The starting design was an 84-residue minibinder that lay with its second and third helices against a largely helical face of a histidine phosphotransferase from Rhodobacterales.

Target sequence: MTKQDRDLTALIGSRICHDLISPLGAIGNGVELLQLSGLGDSPEMALIAESVANANLRIRFFRVAFGAAAEGQSLAEREIRAVLAPGADGRKIEYDWQPAGDLPRMEVKLAFLALQCFETAMPWGGQVTITRQDGRWTMSARGDRLNVNADLWSLLSTANAEIDVPPAQVHFALIRPELQRQKRAAVVQTTDQTITLSF

Starting binder: MKKTPEEVLREILEEYRRQGGRVFPVNYNPNESLVEMLLRILREALEKVERERGRPENPDDALDILEFLLFLVAGILKEIKRQQ

Predicted complex (target, then binder):
Amino acid sequence: MTKQDRDLTALIGSRICHDLISPLGAIGNGVELLQLSGLGDSPEMALIAESVANANLRIRFFRVAFGAAAEGQSLAEREIRAVLAPGADGRKIEYDWQPAGDLPRMEVKLAFLALQCFETAMPWGGQVTITRQDGRWTMSARGDRLNVNADLWSLLSTANAEIDVPPAQVHFALIRPELQRQKRAAVVQTTDQTITLSF
Amino acid sequence: MKKTPEEVLREILEEYRRQGGRVFPVNYNPNESLVEMLLRILREALEKVERERGRPENPDDALDILEFLLFLVAGILKEIKRQQ
């Protein structure tokens, strides 16, 4: 394992820990409030249940995006839609997932890495439309306000060790090697209000 | 008839193992209520996550540990509600 591979593994681990601290904390706070108010069907129980469900959806998303994807594996449409459902894990972005049926696990991994890139560019929410035709993916985002980091997005097409990738943005370091592994290339087009990614 | 916290924990671990889940060690304290056990498990999990936040970690192990913890939390909460 190279130094770069070990660095990426560490970044992924840090991302997972970081993203799960908040829902675990919310669960703990809810349980503490239950101690003060008693048990039952209460707002605190509902908050806890919602936080557990959201954390589980985030873990399922991370398994798809960061986990190993073997050739020949498929991912069920129902699983994909559950993970991307509106409001799942508290996200502000609505994903219009248009591909039908079960899909190759490897391709969904790429799609989920790409969705995280869009999430970084859309801190104020918006909509991403995802289509797949003849094995080619197109993802289009539209929002009133985008936050596009040109250095990070350049990594989809070109390796550059001088660009620093923090754990929260590890998906930018992962996507191009995965594209190469699957013999694909990214084409990105941006305006002030849109981002379109094809691969 | 009310299950003890130890019985509840044992049943949750057995169910997770039956589903093919990866079980990790969990301490049992004999004087805890279900709510106290849940709070302790959550506090220990948060402390572990904070300790490992900036350190290298195997992503699959991290996901397995977190999935186990969430299954455990969900099972304890379900039993707390059932014992109402």

Binder helix 2 ran along target residues including Ile21, Leu24 and Val31. Helix 3 covered the target's Ile16, Leu20 and Ile59, with salt bridges to target Arg63 near one end and target Asp41 near the other. All structures and binding effects here are model predictions, and experiments might show otherwise.

## Step 1: Glu67 to Trp

The binder was modified by mutating Glu67 to Trp, and its predicted affinity fell. The glutamate, on helix 3, had formed a salt bridge with target Arg63, whereas the tryptophan variant could not be placed reliably. Lost charge pairing was a likely cause, and the starting design remained the current lead.

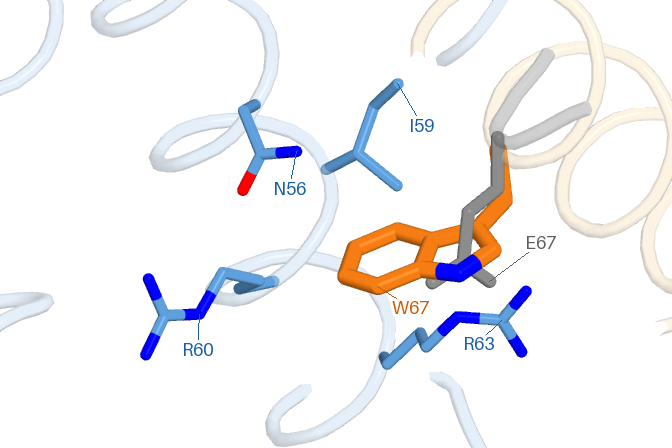
Binder Glu67 to Trp, with the old side chain in gray, the new in orange, and target Asn56, Ile59, Arg60 and Arg63 in blue. Each close-up shows one of several predicted models, with close polar atoms joined by dashes; the text goes by what most predictions agree on, which may be fewer bonds.

## Step 2: Asp64 to Gln

The Asp64 to Gln form was predicted to perform worse than the current lead. Binder Asp64 had also paired with target Arg63, and without it no convincing binding mode emerged. Glutamine is polar but neutral, which suggested that the arginine needed both acidic partners.

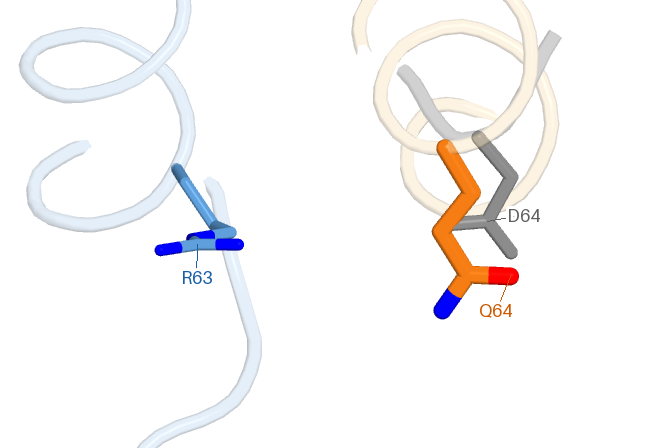
Binder Asp64 to Gln beside target Arg63.

## Step 3: Glu36 to Leu

Judged against the current lead, the Glu36 to Leu variant's modelled hold was neither firmer nor looser. Either side chain only grazed target Gln35 from helix 2, so its chemistry probably mattered little. The mutation was not kept.

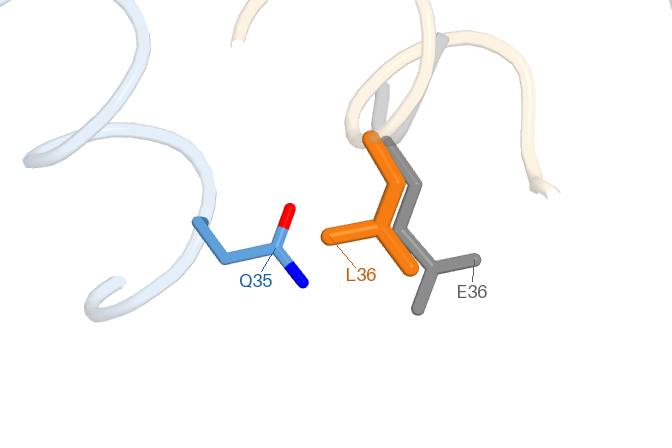
Binder Glu36 to Leu near target Gln35.

## Step 4: Leu63 to Trp

Set against the current lead, the Leu63 to Trp variant was predicted to bind more weakly. The helix 3 leucine had nestled among target Ile16, Phe62 and Arg63. With tryptophan the binder's placement became uncertain, perhaps because the indole was too large for that space.

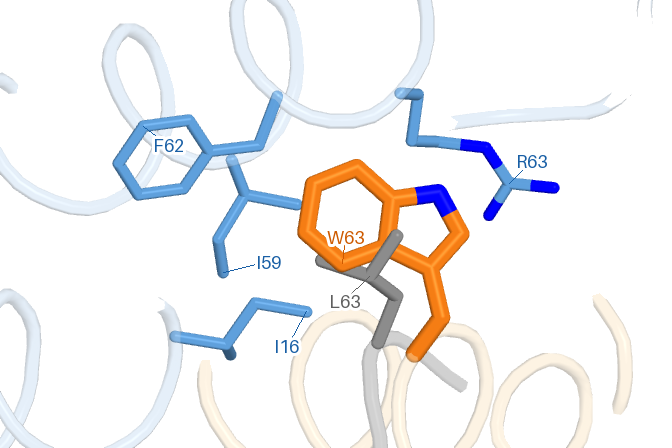
Binder Leu63 to Trp among target Ile16, Ile59, Phe62 and Arg63.

## Step 5: Leu77 to Lys

The computed effect of Leu77 to Lys on binding was an improvement over the current lead. Leucine, late in helix 3, had touched only target Ile48, while lysine also reached target Met45 and Ala49. Nearby, binder Val73 picked up target Val52. Lysine's long chain can pack while its amine stays solvated, which may have suited this spot. This variant became the current lead.

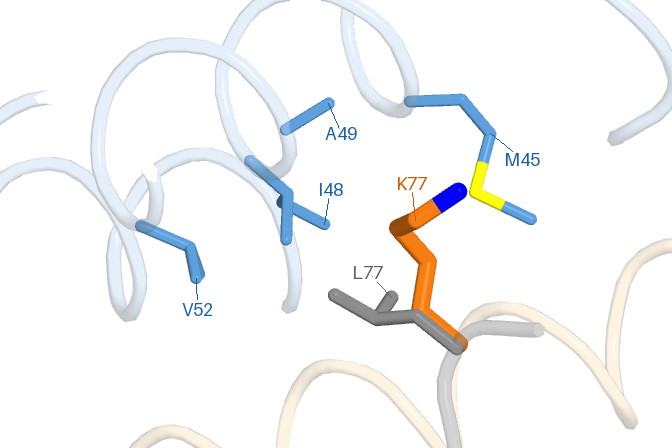
Binder Leu77 to Lys with target Met45, Ile48, Ala49 and Val52.

## Step 6: Lys77 to Asn

With Lys77 to Asn, predicted binding came out about equal to the current lead. Asparagine kept target Ile48, gave up target Ala49 and hydrogen-bonded to the backbone of target Met45. Positive charge therefore seemed dispensable, since both polar residues engaged that methionine where leucine had not. Lysine stayed.

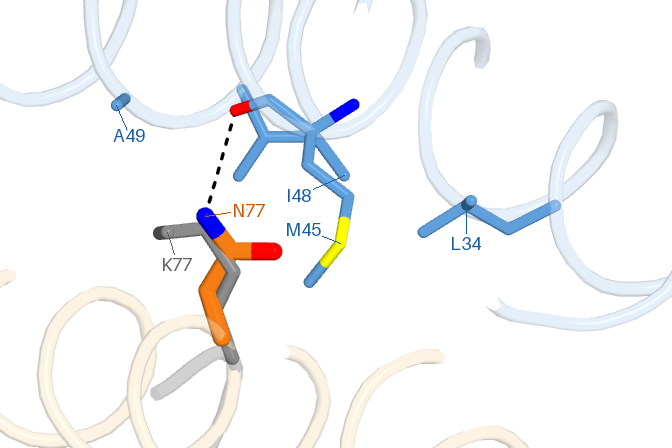
Binder Lys77 to Asn with target Leu34, Met45, Ile48 and Ala49.

## Step 7: Ala62 to Leu

The binder was changed by Ala62 to Leu, and its computed affinity rose. Alanine had scarcely reached target Ile16 from helix 3, but leucine settled against both it and target Gly13, plausibly filling the hollow that a glycine leaves on a helix. Binder Asp60 also gained a salt bridge to target Arg63 and contact with target Gly67, while binder Pro59 traded target Thr9 for target Phe66. The mutation was carried forward.

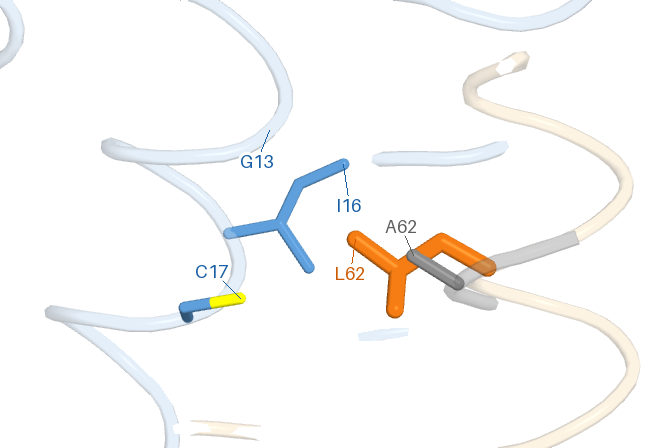
Binder Ala62 to Leu beside target Gly13, Ile16 and Cys17.

## Step 8: Glu57 to Asp

In the predictions, the Glu57 to Asp form performed worse than the current lead. This loop position only brushed target Thr9 in either form, but the contacts just gained by binder Pro59 and Asp60 disappeared. The shorter side chain may have altered how the loop led into helix 3.

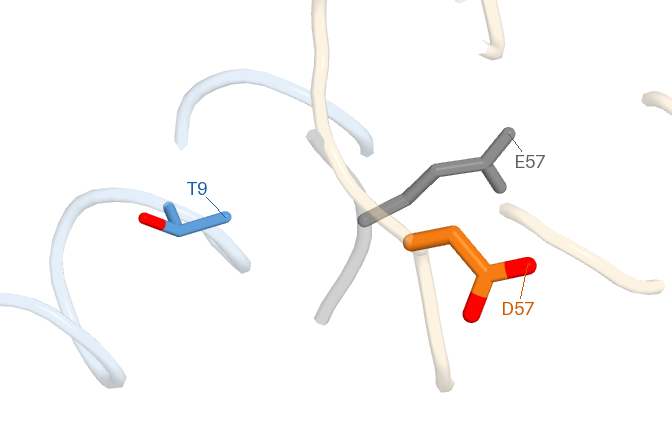
Binder Glu57 to Asp near target Thr9.

## Step 9: Lys81 to Ile

The Lys81 to Ile variant's predicted hold was looser than the current lead's. Near the end of helix 3, isoleucine preserved the packing against target Met45 but could not replace the salt bridge to target Asp41. That loss probably contributed, although the recently gained contacts of binder Pro59 and Asp60 went too.

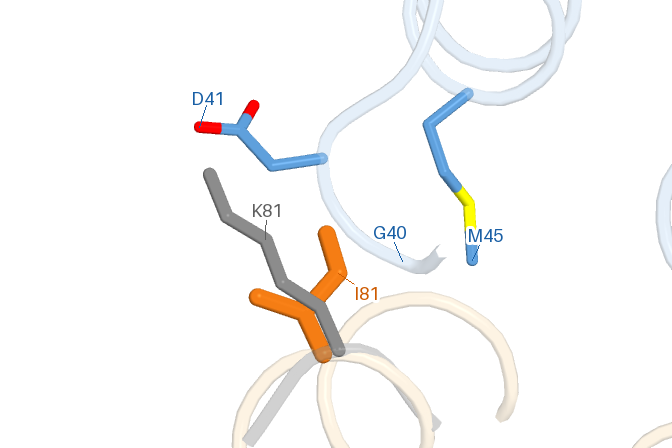
Binder Lys81 to Ile with target Gly40, Asp41 and Met45.

## Step 10: Glu67 to Ile

Versus the current lead, the Glu67 to Ile variant was computed to bind far more weakly. It removed a salt bridge to target Arg63 and yielded no trustworthy arrangement of the complex. Two differently shaped hydrophobic residues had now fared poorly here, pointing to the missing carboxylate.

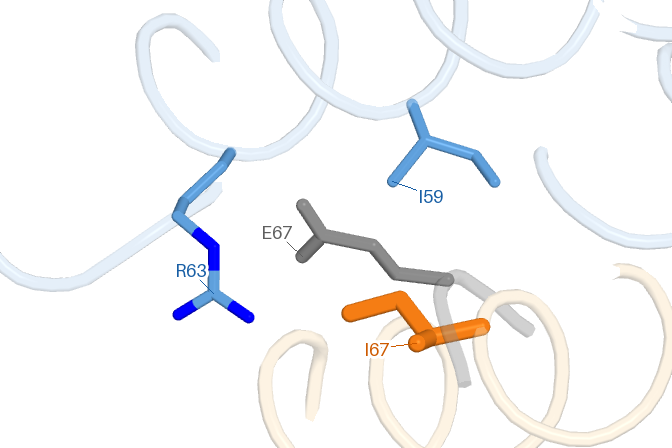
Binder Glu67 to Ile beside target Ile59 and Arg63.

## Step 11: Glu52 to Met

The predicted effect of Glu52 to Met, judged against the current lead, was a large reduction in binding. Both residues made only glancing contact with target Cys17 from helix 2, and the contacts did not explain the drop.

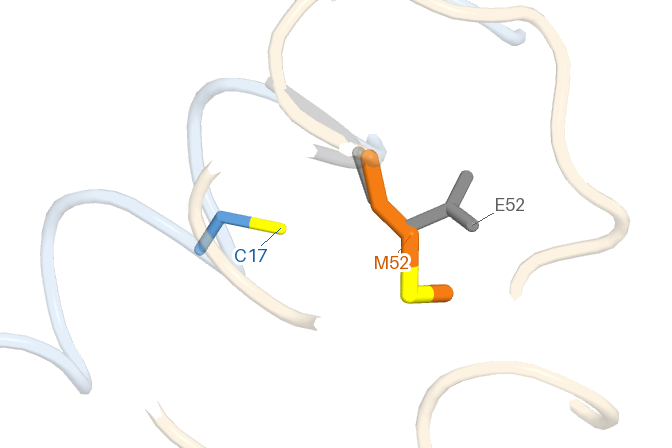
Binder Glu52 to Met near target Cys17.

## Step 12: Leu63 to Ile

With Leu63 to Ile, modelled binding came out weaker than for the current lead. Isoleucine still met target Ile16, Phe62 and Arg63, but lost target Ile59 and the backbone hydrogen bond to the arginine. Binder Asp60 lost its salt bridge as well. Taken with the tryptophan result, this suggested a site sensitive to shape, where even moving a branch was costly.

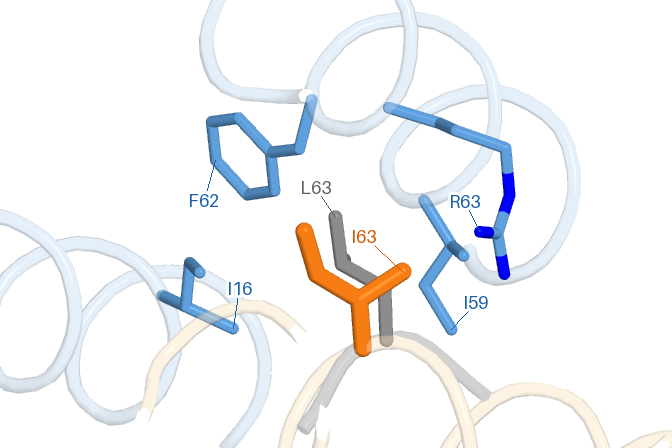
Binder Leu63 to Ile among target Ile16, Ile59, Phe62 and Arg63.

## Step 13: Leu66 to Phe

The binder was altered through Leu66 to Phe, and its predicted affinity rose. On helix 3, leucine had rested on target Leu20 alone, whereas the ring spanned target Ile16, Leu20 and Leu24. These form a hydrophobic stripe over successive helical turns, which the broader side chain presumably buried more fully. The mutation joined the current lead.

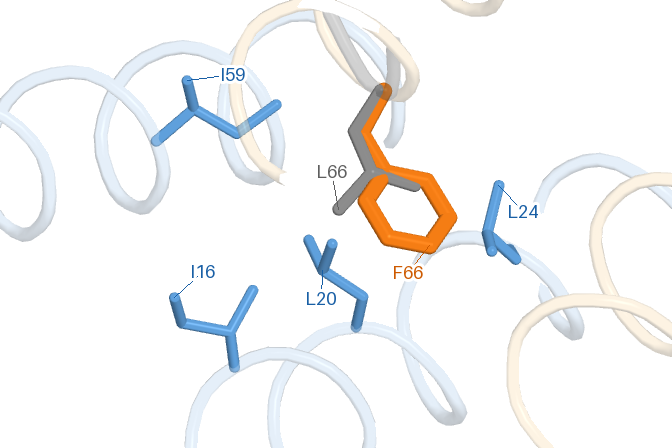
Binder Leu66 to Phe with target Ile16, Leu20, Leu24 and Ile59.

## Step 14: Pro56 to Trp

The Pro56 to Trp form was predicted to perform on a par with the current lead. The loop proline had lain against target Arg6, Thr9 and Ala10, while tryptophan merely skimmed the threonine. New contacts elsewhere, including binder Leu70 and Val73 with target Val52, may have compensated. Proline was retained.

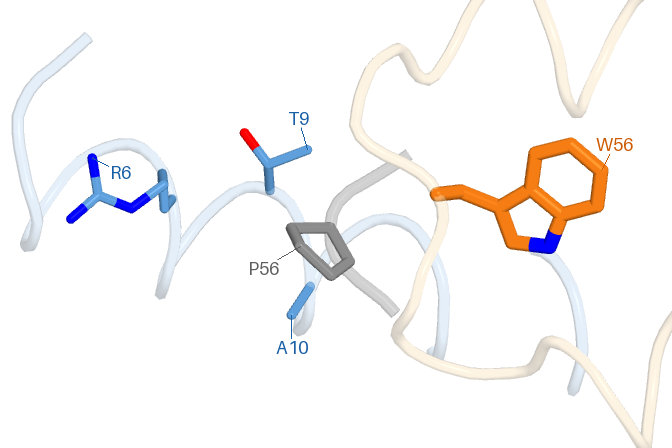
Binder Pro56 to Trp near target Arg6, Thr9 and Ala10.

## Step 15: Val49 to Ala

Compared with the current lead, the Val49 to Ala variant's computed hold was essentially unchanged. Alanine still touched target Cys17 and Ile21, and its helix 2 neighbours Ala45 and Leu46 gained contacts. Valine's extra bulk seemed to add little, though it stayed in the design.

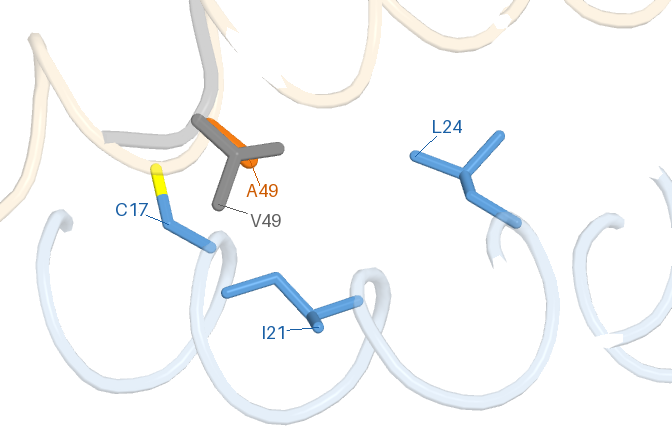
Binder Val49 to Ala with target Cys17, Ile21 and Leu24.

## Step 16: Pro56 to Arg

The Pro56 to Arg variant and the current lead were predicted to bind about the same. Arginine kept proline's contacts with target Arg6 and Ala10 but not target Thr9. The position again looked tolerant, and the mutation was not adopted.

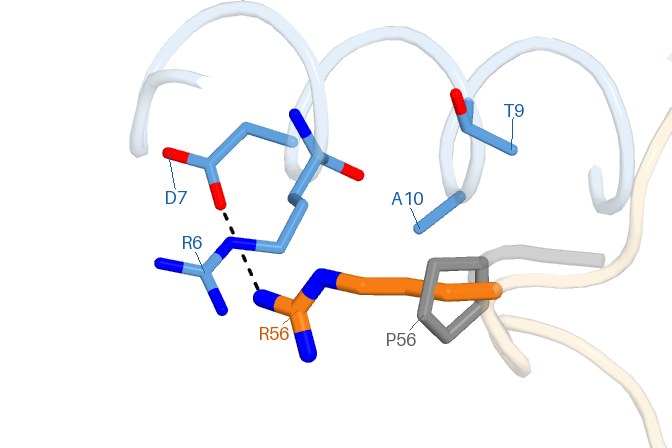
Binder Pro56 to Arg near target Arg6, Asp7, Thr9 and Ala10.

## Step 17: Glu50 to His

The modelled effect of Glu50 to His on binding was an improvement over the current lead. Glutamate had hardly touched target Ile21 from helix 2, and histidine had no consistent partner, but the binder shifted on the target. Binder Leu34 now met target Gly28, Val31 and Glu32, while binder Leu38 and Leu39 left that valine and binder Val35 left target Gln35. The gain may have come from this reseating, although the contacts did not show why histidine caused it. The mutation was kept.

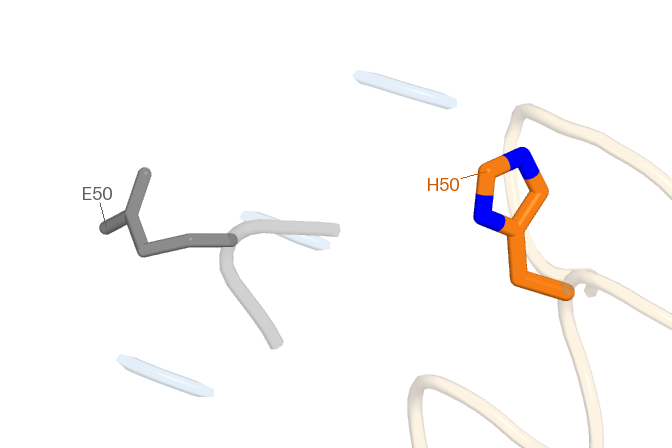
Binder Glu50 to His, with the old binder superimposed on the new pose and no target residue close enough to draw.

## What the target wants from a binder

The best design combined Leu77 to Lys, Ala62 to Leu, Leu66 to Phe and Glu50 to His. It was predicted to bind far better than the start, with a confidently modelled interface.

Final binder: MKKTPEEVLREILEEYRRQGGRVFPVNYNPNESLVEMLLRILREALEKVHRERGRPENPDDLLDIFEFLLFLVAGIKKEIKRQQ

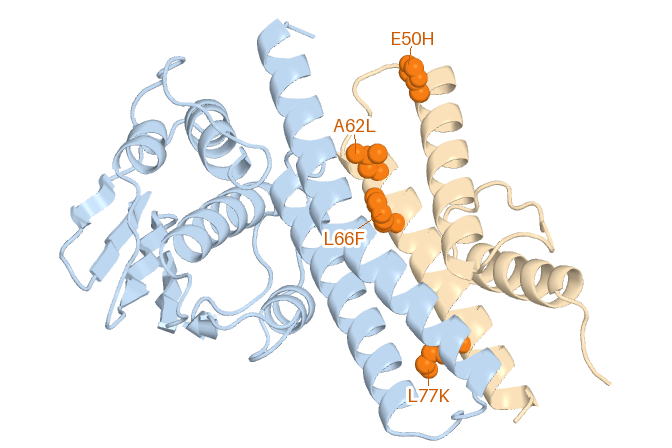
The final complex, with the target in pale blue, the binder in pale orange and side chains that differ from the start as orange spheres.

Helix 3 carried most of the final interface. The predictions favored hydrophobic side chains of matching shape: binder Leu62 over target Gly13, binder Leu63 among target Ile16, Ile59 and Phe62, and binder Phe66 along the stripe around target Leu20. On helix 2, binder Leu34, Val35, Leu38 and Leu42 added packing, though none was mutated, and binder His50 was preferred without a steady contact of its own.

Around this core, the predictions favored acids at binder positions 60, 64 and 67 facing target Arg63, with only the latter two tested directly. At the far end they favored binder Lys81 opposite target Asp41, and a polar residue at position 77 able to reach target Met45. Binder positions 36, 49 and 56 tolerated the mutations tried. The changes to avoid, by these predictions, were neutralizing binder Asp64, Glu67 or Lys81, enlarging or rebranching binder Leu63, and assuming that peripheral binder residues such as Glu52 and Glu57 could be replaced freely.